The target was the [ribosomal protein bS18]-alanine N-acetyltransferase from Burkholderiales.

Target sequence: MNAVVSPSTPPEPGPGPDDARLQRLVLVNAADELRLRDLMDIETASYTHPWTRGNFADSVHNGYLVELLMAGERILGYFVAMKGVGEVHLLNITVAPDQRGQGWSRVMLDALALWSRGEGAQQLWLEVRQSNDRARAIYERYGFQVVGERKRYYPVSWTKREDAIVMSLDLQTPALPAA

Starting minibinder: MMKFSVKNKEELKEAVKKIAKEAKKKAEEFEKNMKSPSVIGIIRDENGNPIPLEEVAKLLKEELKDVPQIKASIVRLPDGSAKIILMIVYPQVQ

Predicted complex (target, then binder):
Amino acid sequence: MNAVVSPSTPPEPGPGPDDARLQRLVLVNAADELRLRDLMDIETASYTHPWTRGNFADSVHNGYLVELLMAGERILGYFVAMKGVGEVHLLNITVAPDQRGQGWSRVMLDALALWSRGEGAQQLWLEVRQSNDRARAIYERYGFQVVGERKRYYPVSWTKREDAIVMSLDLQTPALPAA
Amino acid sequence: MMKFSVKNKEELKEAVKKIAKEAKKKAEEFEKNMKSPSVIGIIRDENGNPIPLEEVAKLLKEELKDVPQIKASIVRLPDGSAKIILMIVYPQVQ
């Protein structure tokens, strides 16, 4: 080890990973509007066919679960889920590109699964591009099982589509508390 | 927002069909320009009985089977009505 100088940029000031917290997006003030803008930067950087700002605003106003994983004012990731009859659908789960590979998707999945069980859901559903092997492996390891596919579902280009893989997690009824 | 008052299962079926038809029309526009707001419908029973949410879910599943990008959510309102929310999106799962 060269002891003369280890050139290091000091860690960025602000909260570290231990300070990450989930925060619901409610869009009732200017701070939430700025968070939505920042969310949209991540969304457009993450996908070839990103959701629109209106899709997120509609999700909030329709009462869907829209959660931001925050470290200070920085968005590490976010998810959107909607409740059906006896089930929950995960519609969007995204980790900021510079935050990938650090387990943040599992943090958000744990929170969603807990919430879904509390809502009485028996199943948690998601759909993912057939080509997205990494995501599929993450969700299989988490406990999701492949239950079907949708042919030519996702746009790839203006003339081409790719299949979706449909996955489901069995949430089981909550256990009765030990007496 | 679409609002319906129904007195029997046939009128419930027709109300669900109309809500789904509006969402299908918007899904066609979404495929062209990527802009689509949610479609919201509220269905109440004329006699104040609770709307059977499982029947609404079954009807929506049949009506939307060929348009899976339409995501359906059903909420029971305090007066027993069903609020149907149809959002047109392709899920983004990383």
């Amino acid at each position: 080890m060269n002891a003369v100088v280890s050139p290091s940029t000091p860690p960025e000031p602000g909260p570290g990973p231990d300070d990450a917290r989930l925060q619901r997006l409610v869009l009732v003030n200017a701070a939430d509007e700025l968070r939505l803008r920042d969310l949209m930067d991540i969304e457009t950087a993450s996908y070839t066919h990103p959701w629109t700002r209106g899709n997120f605003a509609d999700s909030v106003h329709n009462g869907y679960l829209v959660e931001l994983l925050m470290a200070g004012e920085r968005i590490l990731g976010y998810f959107v889920a909607m409740k059906g009859v006896g089930e929950v659908h995960l519609l969007n789960i995204t980790v900021a590109p510079d935050q990938r590979g650090q387990g943040w998707s599992r943090v958000m999945l744990d929170a969603l699964a807990l919430w879904s069980r509390g809502e009485g859901a028996q199943q948690l559903w998601l759909e993912v591009r057939q080509s997205n092997d990494r995501a599929r492996a993450i969700y299989e390891r988490y406990g999701f099982q492949v239950v079907g596919e949708r042919k030519r579902y996702y746009p790839v280009s203006w003339t081409k589509r790719e299949d979706a893989i449909v996955m489901s997690l069995d949430l089981q009824t909550p256990a009765l508390p030990a007496a | 927002m679409m609002k319906f008052s129904v007195k029997n299962k046939e009128e419930l079926k027709e109300a669900v069909k109309k809500i789904a038809k509006e969402a299908k029309k918007k899904a066609e526009e979404f495929e062209k320009n990527m802009k689509s707001p949610s479609v919201i419908g509220i269905i109440r029973d004329e006699n104040g009985n609770p709307i059977p949410l499982e029947e609404v879910a079954k009807l929506l599943k049949e009506e939307l089977k060929d348009v899976p990008q339409i995501k359906a959510s059903i909420v029971r309102l305090p007066d027993g009505s069903a609020k149907i929310i149809l959002m047109i999106v392709y899920p983004q799962v990383q």

All structures and binding effects described here were computed, not measured.

## Variant 1: Lys71 and Ile85

The binder received methionine in place of Lys71 and tyrosine in place of Ile85. On the target, Lys71 had salt-bridged to Glu127, hydrogen-bonded to Tyr153 and touched Met82 and Leu91, close to the like-charged Arg150. Ile85 had rested against Asn62 and Tyr64.

Versus its parent, the starting design, this variant was predicted to bind worse and was discarded. Tyr85 gained a hydrogen bond to target Asp58, but Met71 made only packing contacts. Losing lysine's polar bonds may have been the cost, though neither mutation was tested alone.

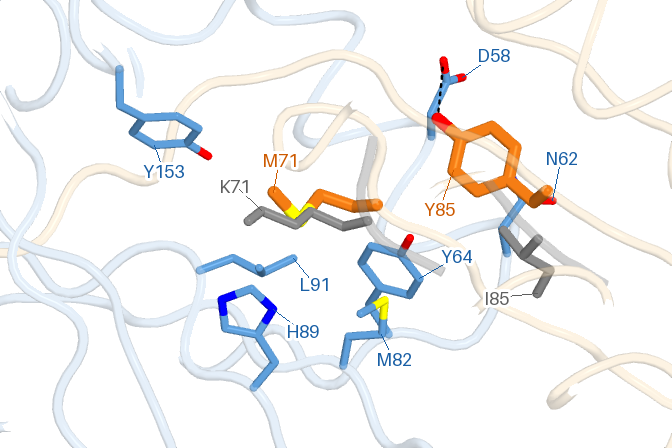
Methionine in place of Lys71 and tyrosine in place of Ile85 near target Asp58, Tyr64, Met82 and Tyr153, with old side chains gray, new ones orange and target residues blue. Only one of the repeated predictions is pictured each time, with dashes for its possible hydrogen bonds; only those that persist from model to model count as bonds in the text.

## Variant 2: Met34 and Lys71

Next came glutamine in place of Met34, which had grazed target Thr52, and glycine in place of the salt-bridging Lys71.

Predicted binding dropped sharply, and the parent stayed. The complex could not be modelled with confidence, so no contacts could be read. Removing lysine's entire side chain was a plausible cause.

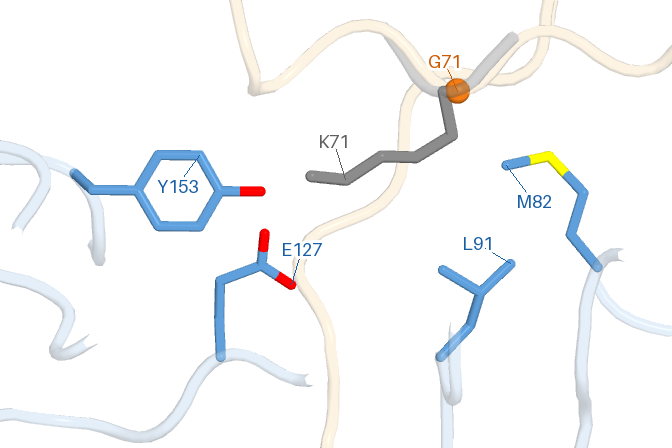
Glycine in place of Lys71, near target Met82, Leu91, Glu127 and Tyr153.

## Variant 3: Phe30

The binder's first helix took tyrosine in place of Phe30, which had made no lasting target contact.

Computed binding strength seemed higher, and this variant became the parent. Tyr30 also stayed clear of the target, leaving the gain unexplained by contacts.

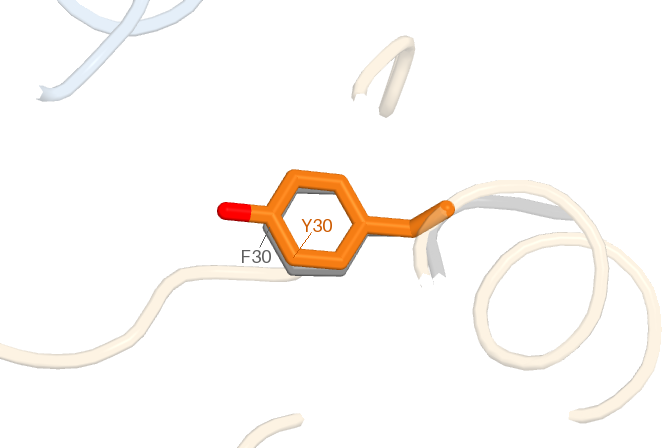
Tyrosine in place of Phe30, with no target residue close enough to draw.

## Variant 4: Ser36

A binder loop received methionine in place of Ser36, which had brushed target Asn55 and Asp58.

Versus the parent, it was predicted to bind far worse and was rejected. Met36 packed against Asn55, while hydrogen bonds from binder Ser38 to target Asp58 and binder Ser73 to target Tyr64 disappeared. The loop may have accommodated the longer side chain poorly.

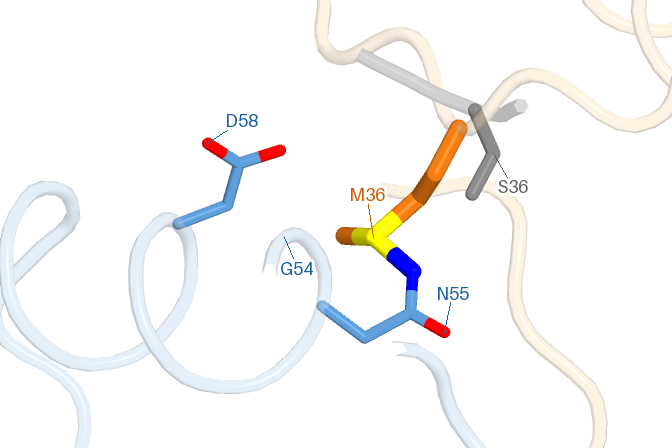
Methionine in place of Ser36, beside target Gly54, Asn55 and Asp58.

## Variant 5: Tyr90

The binder's tail received methionine in place of Tyr90. The tyrosine had lain against target Tyr153, Tyr154 and Pro155, hydrogen-bonding to Arg161 and, through its backbone, to Trp51.

With this mutation, modelled binding fell steeply, so Tyr90 stayed. Methionine kept the backbone bond and touched both target tyrosines, but lost Pro155 and Arg161. The site probably favored a flat ring with a hydroxyl at its tip.

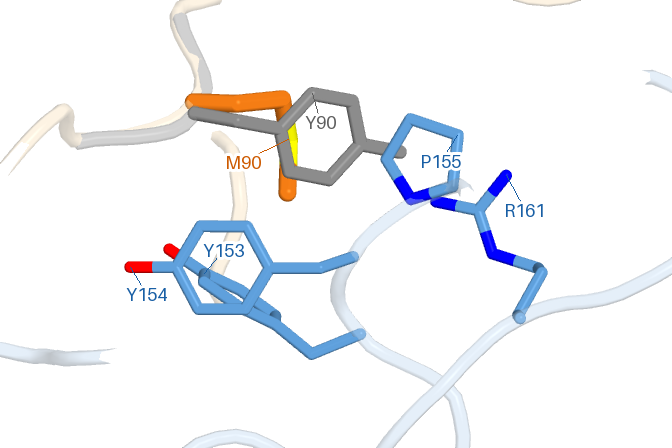
Methionine in place of Tyr90, with target Tyr153, Tyr154, Pro155 and Arg161.

## Variant 6: Met34 and Val89

This variant had arginine in place of Met34 and isoleucine in place of Val89. Met34 had skimmed target Pro50 and Thr52, and Val89 had packed against Trp51 and Asn55.

Predicted binding strength was higher than the parent's, and both mutations were kept. Arg34 made no stable target contact, while Ile89 retained valine's partners. Elsewhere, hydrogen bonds shifted, and binder Ile74 packed against target Val85. Isoleucine's extra carbon may have improved the fit, but the credit could not be divided.

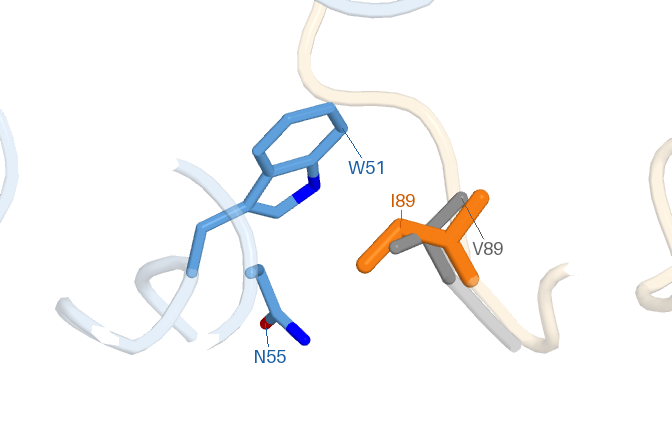
Isoleucine in place of Val89, against target Trp51 and Asn55.

## Variant 7: Ile89 and Gln94

The tail took tyrosine in place of Ile89, the neighbor of target Trp51 and Asn55, and methionine in place of Gln94. That terminal glutamine had touched target Thr94 and hydrogen-bonded to the backbone of Val95, while its own backbone bonded to Ile93 and Tyr139.

The pair was predicted to bind far worse than the parent and was abandoned. Tyr89 traded Asn55 for target Leu91 and a hydrogen bond to Ser59. Met94 packed more widely but lacked the amide to bond with Val95. Either that loss or the bulk at position 89 could have been responsible.

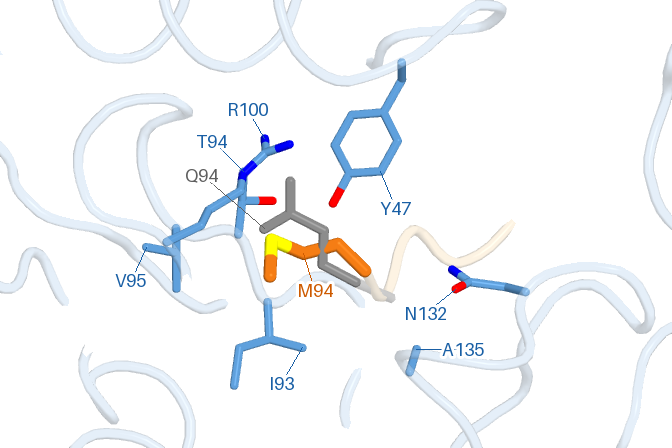
Methionine in place of Gln94, near target Tyr47, Thr94, Val95 and Arg100.

## Variant 8: Ile74

A binder strand received leucine in place of Ile74, which had packed against target Val85.

Computed binding dropped, and Ile74 was retained. Leucine only grazed target Lys83 and Val85. The two side chains are isomers, so shape probably mattered: isoleucine branches nearer the backbone, which also suits strands.

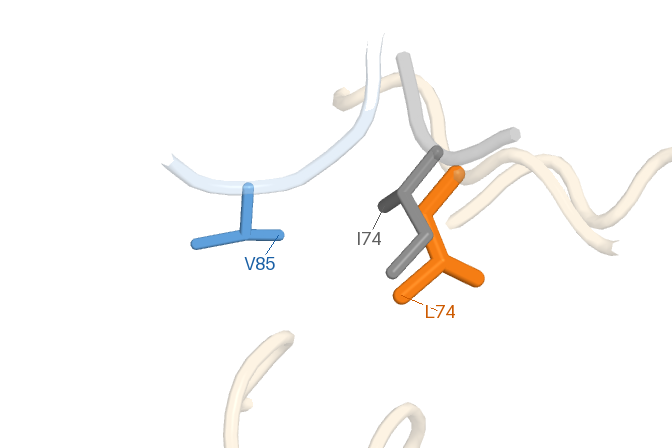
Leucine in place of Ile74, beside target Val85.

## Variant 9: Ile85 and Gln94

Here the binder carried methionine in place of Ile85, which had touched target Asn62, and histidine in place of Gln94, the hydrogen-bond partner of target Ile93, Val95 and Tyr139.

Modelled binding strength seemed lower than for the parent, which stood. Met85 still touched Asn62. His94 met target Tyr47 and Arg100 but lost the Val95 and Tyr139 bonds, making it the likelier, though unproven, cause.

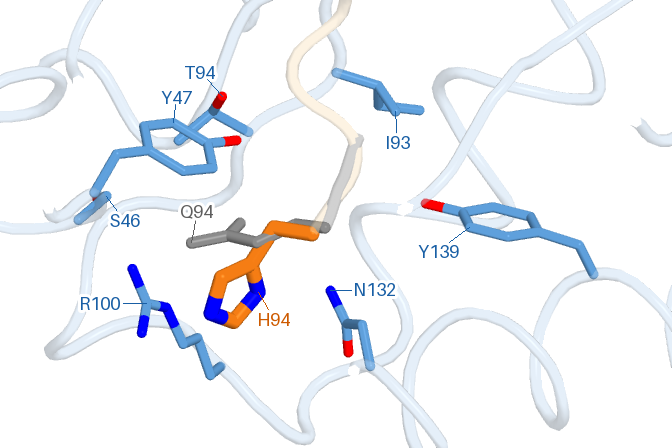
Histidine in place of Gln94, among target Tyr47, Ile93, Arg100 and Tyr139.

## Variant 10: Ser36 and Gln94

This variant combined histidine in place of Ser36, lightly touching target Asn55 and Asp58, with tyrosine in place of Gln94, bonded to target Ile93, Val95 and Tyr139.

Versus the parent, it was predicted to bind far worse, and neither mutation was kept. His36 hydrogen-bonded to Asn55 and Tyr94 to target Arg100, but the Val95 bond again vanished. Either ring may have fitted poorly despite its new bond.

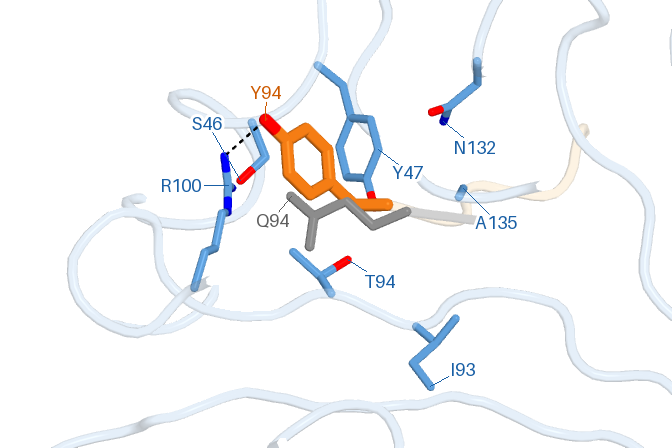
Tyrosine in place of Gln94, near target Tyr47, Ile93, Thr94 and Arg100.

## Variant 11: Ser36

Methionine in place of Ser36 returned, now in the parent carrying Arg34 and Ile89. The serine still lay just within reach of target Asn55 and Asp58.

Predicted binding again plunged, and serine stayed. Met36 packed against target Trp51 and Asn55 and made a backbone hydrogen bond to Asn55. With no contacts lost elsewhere, strain in the loop seemed a likelier explanation than broken bonds.

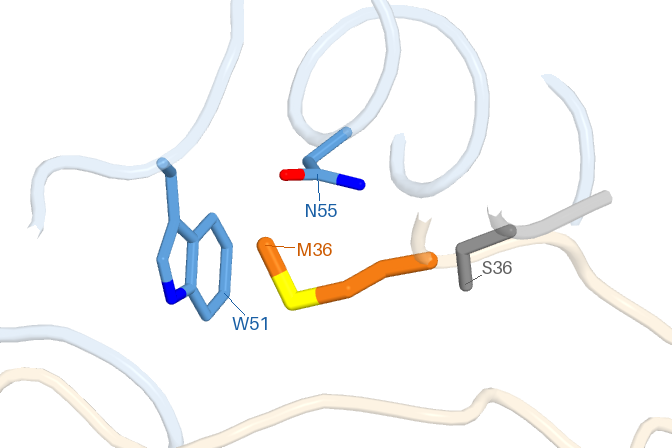
Methionine in place of Ser36, against target Trp51 and Asn55.

## Variant 12: Lys13 and Ala27

The first helix received arginine in place of Lys13 and isoleucine in place of Ala27. Neither original residue had consistently touched the target.

Computed binding strength exceeded the parent's, and both mutations were carried forward. The new residues also stayed off the target, so contacts offered no explanation. One or both may have steadied the binder's fold.

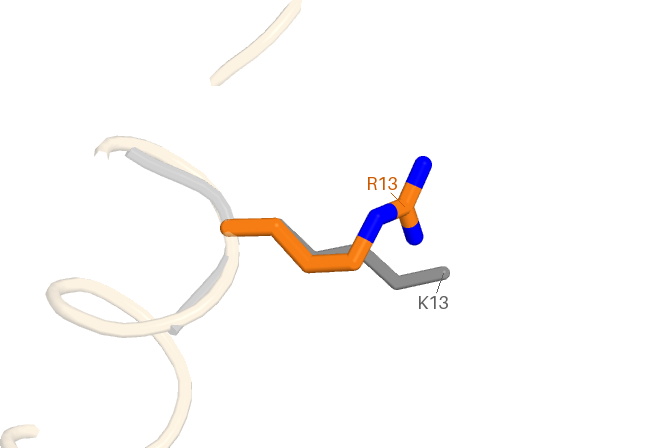
Arginine in place of Lys13, with no target residue near enough to show.

## Variant 13: Ser36

The loop next took proline in place of Ser36, which in this parent had only brushed target Asp58.

The variant was predicted to bind far worse than the parent and was set aside. Pro36 packed against target Gly54, while binder Ser73 lost its bond to the backbone of target Lys83. Proline restricts the backbone, so this loop perhaps needed serine's flexibility as well as its small size.

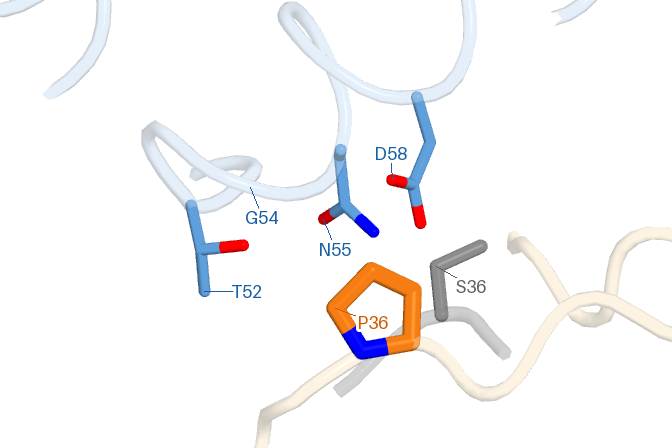
Proline in place of Ser36, near target Thr52, Gly54, Asn55 and Asp58.

## Variant 14: Gln69

Another binder loop received leucine in place of Gln69, which had made glancing contact with target Tyr153.

Modelled binding stayed about level, and the parent was retained. Leu69 packed against Tyr153, but this extra nonpolar contact apparently counted for little.

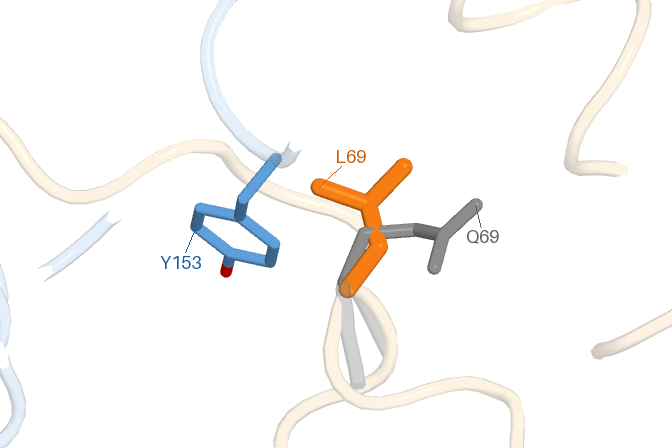
Leucine in place of Gln69, beside target Tyr153.

## Variant 15: Gln69 and Tyr90

The binder carried tryptophan in place of both Gln69 and Tyr90. Gln69 had grazed target Tyr153, while Tyr90 had packed against Tyr153, Tyr154 and Pro155 and bonded to Trp51 and Arg161.

Predicted binding strength was far lower than the parent's, and the pair was rejected. Trp69 packed against Tyr153. Trp90 preserved tyrosine's packing and gained a bond to the Tyr153 backbone but, like methionine earlier, lost Arg161. That shared loss pointed to tyrosine's hydroxyl, although Trp69 may have contributed.

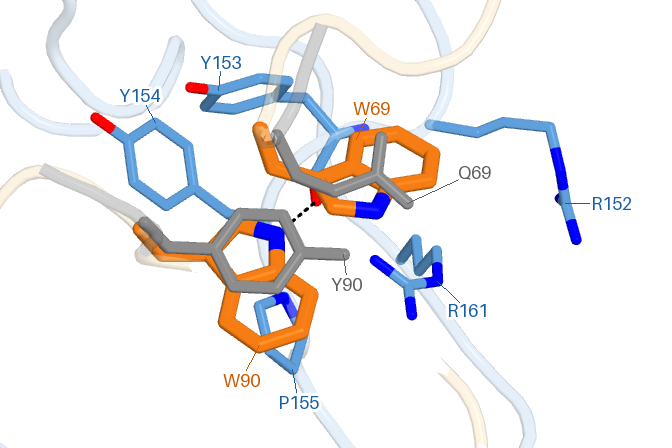
Tryptophan in place of Tyr90 and Gln69, near target Tyr153, Tyr154, Pro155 and Arg161.

## What the predictions favored

The best design was variant 12, carrying Arg13, Ile27, Tyr30, Arg34 and Ile89. It was predicted to bind far better than the starting design, with a confidently modelled interface.

Final sequence: MMKFSVKNKEELREAVKKIAKEAKKKIEEYEKNRKSPSVIGIIRDENGNPIPLEEVAKLLKEELKDVPQIKASIVRLPDGSAKIILMIIYPQVQ

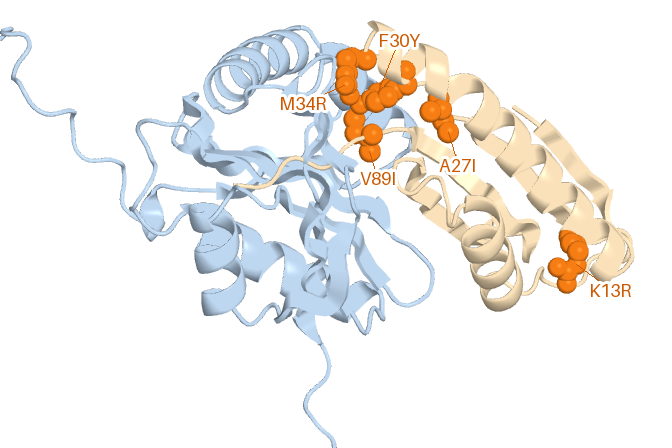
The final complex, with the target pale blue, the binder pale orange and side chains that differ from the start as orange spheres.

The binder's tail carried much of the interface. The predictions favored a branched aliphatic residue at 89 against target Trp51, tyrosine at 90 reaching Arg161, and glutamine at 94 bonding to the Val95 backbone. Between them, binder Pro91, Gln92 and Val93 packed and made backbone hydrogen bonds, but were never varied.

On the binder's strands, the predictions favored lysine at 71 opposite target Glu127, isoleucine at 74 against Val85, and isoleucine at 85 beside Asn62 and Tyr64. The evidence for positions 71, 85, 89 and 94 came only from paired mutations.

The predictions argued against bulk or rigidity at binder position 36, and against trading the polar bonds of Lys71, Tyr90 or Gln94 for more packing. Added contacts often accompanied weaker predicted binding, while the gains came from a conservative mutation in the tail and from residues that made no lasting contact with the target.